A phenylalanine on a loop, beside a helix rich in acidic side chains, is the landmark of this site on a MafI family immunity protein. The binder is an antibody Fv.

Target sequence: MREALETGLDEQLSCLLRVGADIQAVRDVLVAYRDKGFCAEAVYKHLASLRPGASEELEDRILEAMDIASGFCSAGSRVWDVVQ

Starting design: VH: EVQLLESGGGLVQPGGSLRLSCAASGFTFSSHNMSWVRQAPGKGLEWVSSILNDGSEIYYADSVKGRFTISRDNSKNTLYLQMNSLRAEDTAVYYCARGFVNEDDVLGSLLVWGQGTTVTVSS VL: QAVLTQPASLSASPGASASLTCTLRSGLRVRDYYIYWYQQKPGSPPQYLLRYFSDRVKQQGSGVPSRFSGSKDASANAGILLISGLQSEDEADYYCMIVYDDGNVFGGGTKLTVL

Predicted complex (target, then binder):
């Protein structure tokens, strides 16, 4: 159970994850969330809310996107600044 | 450099109390979830408790619920563990551990560890 | 039944590979869990090595050599830490961990001896 963040981006994100789009396309949607002022925490929780009922392939893609949102990824992939 | 330095360990009788501290430096303390993990002499690792970066979400191992209280003071960059009603089986080295930055999940991600402080509970 | 089971000890020769297992109890599927791995040398605190969920979803610890890698063996219901090109400094205790039942749960640890 989770809040919608922004209907257009939420739909775009969900669609890209379901069709198995390249991670760069997913990352571009995360950038769009950031540019609209959503914080990493909110986007991370939104992604986590998509996991129940997901197939194994879909869940892997959701988790990969969550790693980008949290910054638990290479520096070049990060969307939000990670404070060290 | 990132440092986590535990203190407050010592020798205490069963039923006694101790308060452990973990002084953090070299990073933005208020951005990280924190945990306590202990290791009894010659034994493996046992997670004790975790706390969210703003202190709003807390978890305890069943073995310490009701006796131990985790807390943090982000203005002092310090993590605490108040241990009450101590038992012999609480004897261990206690480590503080830091999660990954900006992570919303309190559990998991025990990524940076302090050197530990020793608690001995004996008559 | 323990949530995570690790063999108590393992020996391997320098230059060889060691495969350390972390078996989940029946009723849990290894597919569903991040498997975290930690190394602890005598007299020192544990150090994070890596975590593994799948080939797409895995993270190496900062400064951890690429000869350390994670995987899963679904038929054995186990997480695997592979250490290739074993060196004498790899002699240590190794712990696995998962998030389970609102807690962090460690395995009992494996002492790796390099002979």

Antibody residues are marked HC (heavy chain) or LC (light chain), unmarked residues belong to the target, and numbering is sequential along each chain. All structures and outcomes come from computational prediction, and none is confirmed by experiment.

Q: LC R56 lies against D60, R61 and E64, forming a salt bridge with E64. What does LC R56N do?

A: It scores far below the starting design, which stays in place. No reliable pose emerges, but asparagine probably lacks the reach and charge to pair with E64.

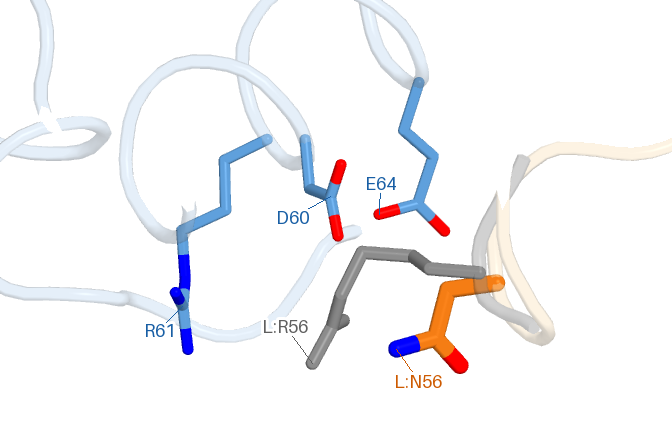
LC R56N is overlaid on the earlier pose, with the old side chain gray, the new one orange, and target residues D60, R61 and E64 blue. Throughout, dashed lines are the polar contacts of just the one model drawn; the text follows the consensus of the predictions, so the two can differ.

Q: HC L52 makes no consistent contact, while HC D104 rests on Y44 and K45. How do HC L52K and HC D104P fare together?

A: The pair is predicted to boost binding greatly and is carried forward. The lysine forms a salt bridge with E41, the proline sits against E41 and Y44, and HC D105 now leans on Y44. Charge pairing and a stiffer loop may both help, though their effects cannot be separated.

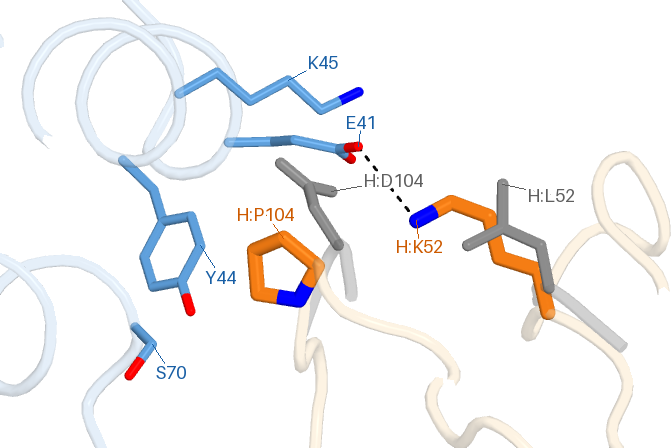
HC L52K and HC D104P appear with E41, Y44, K45 and S70.

Q: What if LC R56H replaces the arginine that touches D60 and pairs with E64?

A: The variant scores far below the best design so far. Histidine only grazes E64, and is probably too short and too rarely charged to maintain the salt bridge.

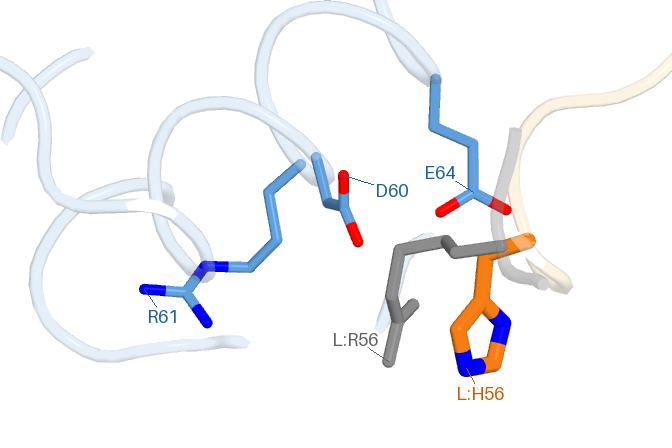
LC R56H is shown beside D60, R61 and E64.

Q: How does LC R56W fare in place of that same arginine against D60 and E64?

A: It is predicted to diminish binding sharply. The pose is uncertain, but the outcome suggests that bulk cannot stand in for positive charge.

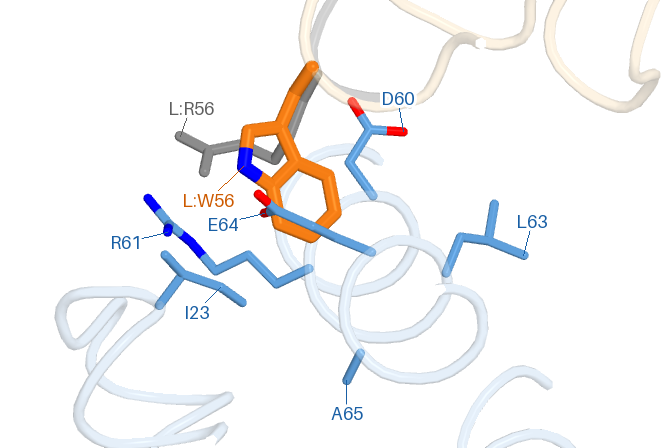
LC R56W is laid onto the earlier pose near D60, R61, L63 and E64.

Q: LC V57 nestles against D60, L63 and E64. What follows from LC V57S?

A: This step scores above the best design so far and is kept. Serine still touches L63 and adds a hydrogen bond to D67, a likely source of the gain. Nearby, LC Q59 gains a hydrogen bond to the F72 backbone, while LC S54 loses its bond to D60.

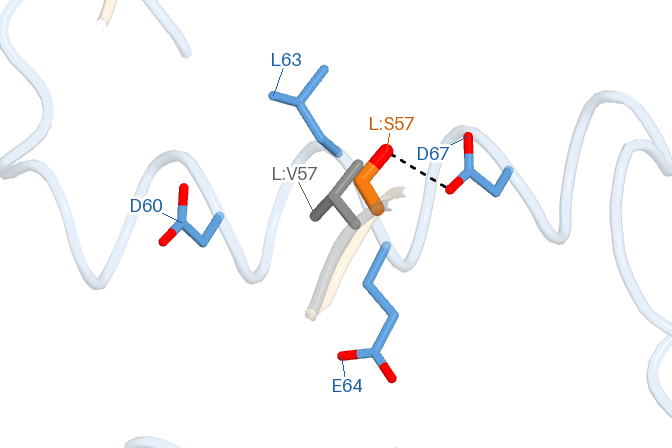
LC V57S appears among D60, L63, E64 and D67.

Q: LC R31 forms salt bridges with E56, E59 and D60 and hydrogen bonds to the E56 backbone. What happens with LC R31K?

A: Predicted binding diminishes steeply. Lysine keeps its packing and salt bridge with E56 but loses the rest. Charge alone seems insufficient, since arginine's broad tip can engage several partners at once.

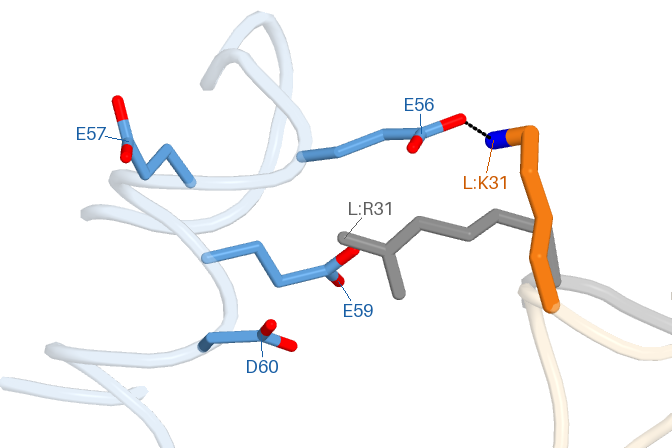
LC R31K is drawn with E56, E57, E59 and D60.

Q: LC S57 touches L63 and hydrogen bonds to D67. What is the effect of LC S57D?

A: It scores far below the serine version. No dependable pose is available, but aspartate would plausibly be repelled by E64 and D67.

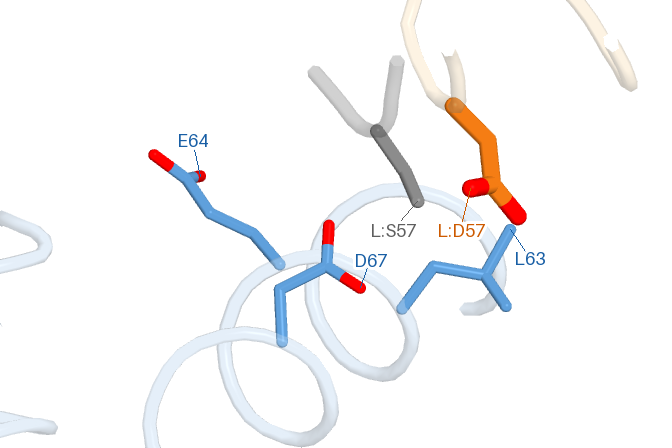
LC S57D is shown near L63, E64 and D67.

Q: HC L111 rests on F72, and LC R56 contacts D60, R61 and E64. What comes of combining HC L111M with LC R56Y?

A: Together they are predicted to diminish binding greatly, and the pose is unresolved. Losing the arginine could explain this, given the earlier steps, but the methionine's share is unknown.

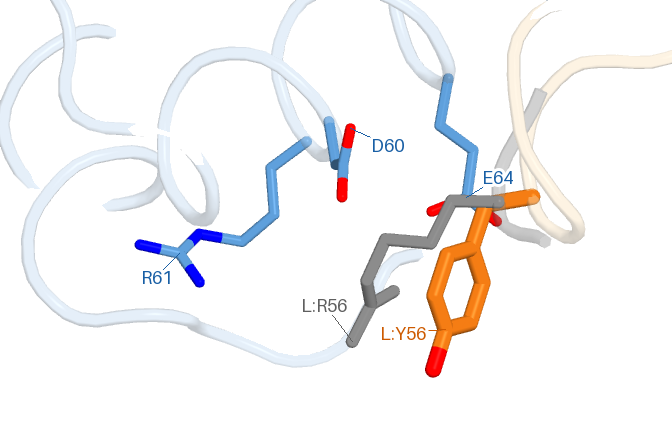
LC R56Y appears beside D60, R61 and E64.

Q: With serine now next door, LC R56 still pairs with E64. How does LC R56H do in this setting?

A: It again scores far below the best design so far. Histidine touches D60 and hydrogen bonds to E64, apparently a poor replacement for the salt bridge. LC Q59 also loses its hydrogen bonds to D67 and the F72 backbone.

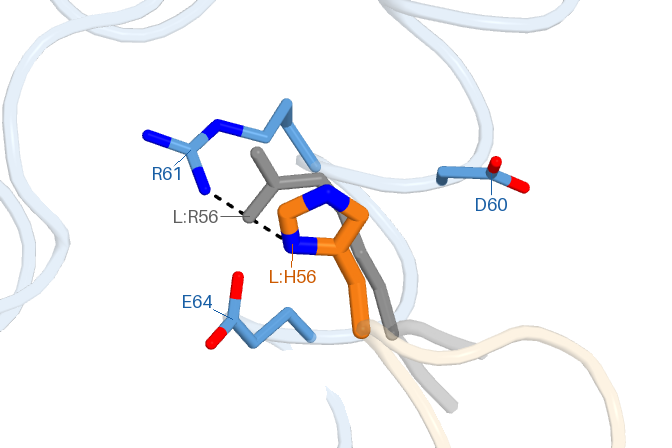
LC R56H is drawn with D60, R61 and E64.

Q: HC E103 only brushes Y44 and F72. What does HC E103F change?

A: The substitution is predicted to boost binding and joins the design. Phenylalanine settles against S70 and F72, and LC S54 regains its hydrogen bond to D60. A nonpolar ring probably suits this aromatic neighbourhood better than a carboxylate does.

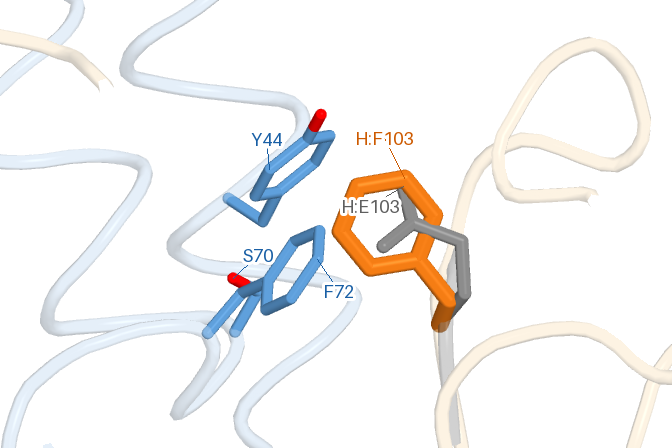
HC E103F is shown with Y44, S70 and F72.

Q: HC F103 now lies against S70 and F72. What about HC F103W?

A: Tryptophan scores below phenylalanine, which stays. The larger ring contacts A40, E41, Y44 and S70 but leaves F72, while HC D105 stops packing against Y44 and LC Y34 loses a hydrogen bond to D67. These losses may outweigh the new contacts.

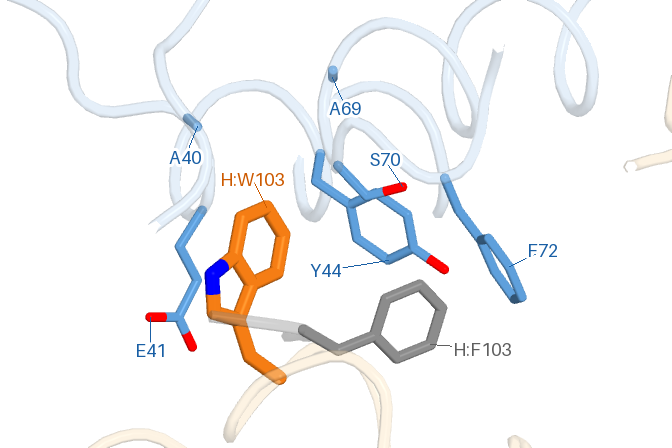
HC F103W appears among A40, E41, Y44, S70 and F72.

Q: LC Y100 has no lasting contact with the target. Does LC Y100H matter?

A: It scores about level with the best design so far and is not kept. Histidine finds no steady partner either, which likely explains the tie.

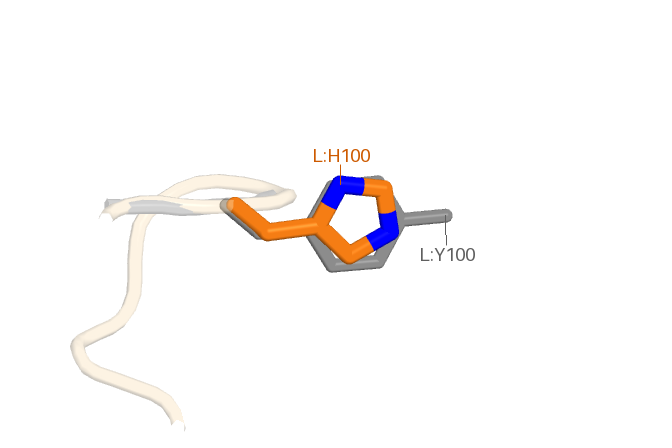
LC Y100H is shown with no target residue near enough to draw.

Q: LC R31 now pairs with E56 and D60 and still bonds to the E56 backbone. Where does LC R31Y land?

A: It scores far below the arginine version. Tyrosine merely skims E56, and LC Q59 loses its hydrogen bond to D67. A neutral ring seems ill suited to this acidic cluster.

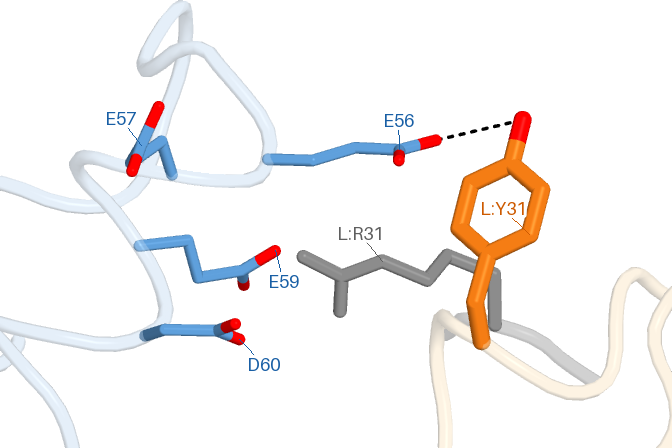
LC R31Y is drawn beside E56, E57, E59 and D60.

Q: LC K58 makes only glancing contact with D67. What does LC K58R bring?

A: Predicted binding is essentially unchanged, so lysine remains. Arginine hardly reaches D67 either, suggesting a peripheral position.

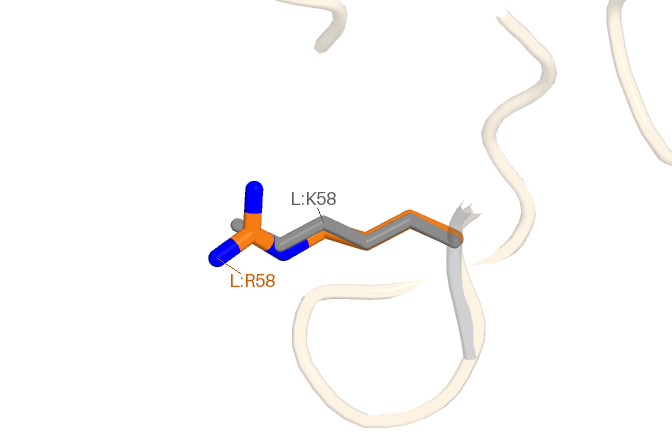
LC K58R appears with no target residue in drawing range.

Q: HC F100 sits against G71 and F72. How does HC F100S turn out?

A: It is predicted to diminish binding severely and is dropped. Serine leaves both partners and only grazes Q84. HC V101 and HC L111 pick up contacts with Q84, while HC K52 loses its salt bridge with E41, so the ring may help seat the whole heavy chain.

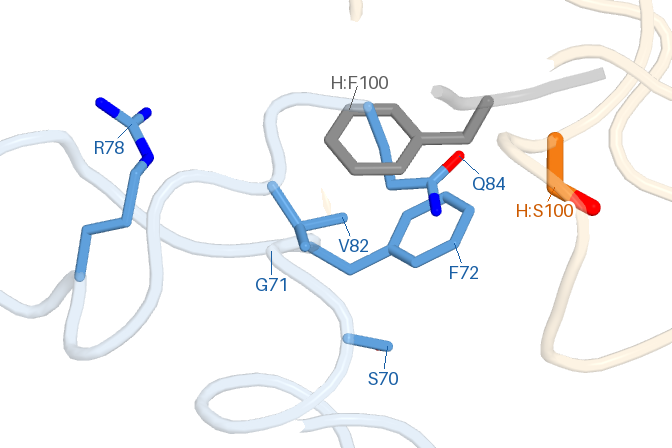
HC F100S is shown with G71, F72, V82 and Q84.

The best design overall carries HC L52K, HC E103F, HC D104P and LC V57S. It scores far above the start, with a confidently predicted interface.

Final design: VH: EVQLLESGGGLVQPGGSLRLSCAASGFTFSSHNMSWVRQAPGKGLEWVSSIKNDGSEIYYADSVKGRFTISRDNSKNTLYLQMNSLRAEDTAVYYCARGFVNFPDVLGSLLVWGQGTTVTVSS VL: QAVLTQPASLSASPGASASLTCTLRSGLRVRDYYIYWYQQKPGSPPQYLLRYFSDRSKQQGSGVPSRFSGSKDASANAGILLISGLQSEDEADYYCMIVYDDGNVFGGGTKLTVL

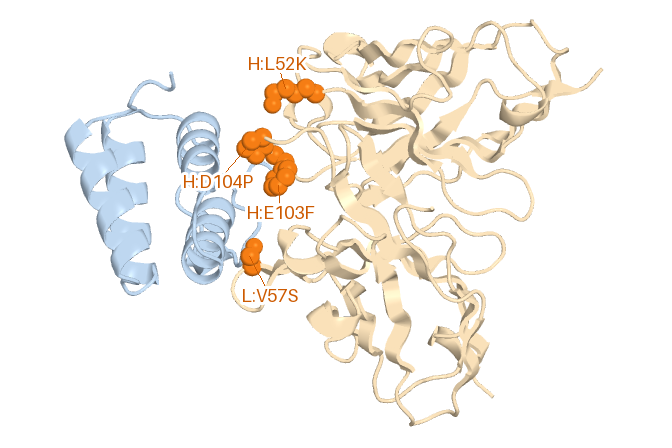
The final complex shows the target in pale blue, the binder in pale orange, and side chains that differ from the start as orange spheres.

Along the target's acidic helix, the predictions favor arginine at LC 31, facing E56 and D60, and at LC 56, facing E64. They also prefer a small, neutral hydrogen bond donor, serine, at LC 57, which joins LC Y34, LC R51 and LC Q59 around D67. Around F72, they favor phenylalanine at both HC 100 and HC 103. Near E41 and Y44, HC K52 and HC P104 are supported as a pair.

The same predictions argue against replacing LC R56 with a neutral side chain, exchanging LC R31 even for lysine, placing an acid at LC 57, shrinking HC F100 to serine, or enlarging HC F103 to tryptophan.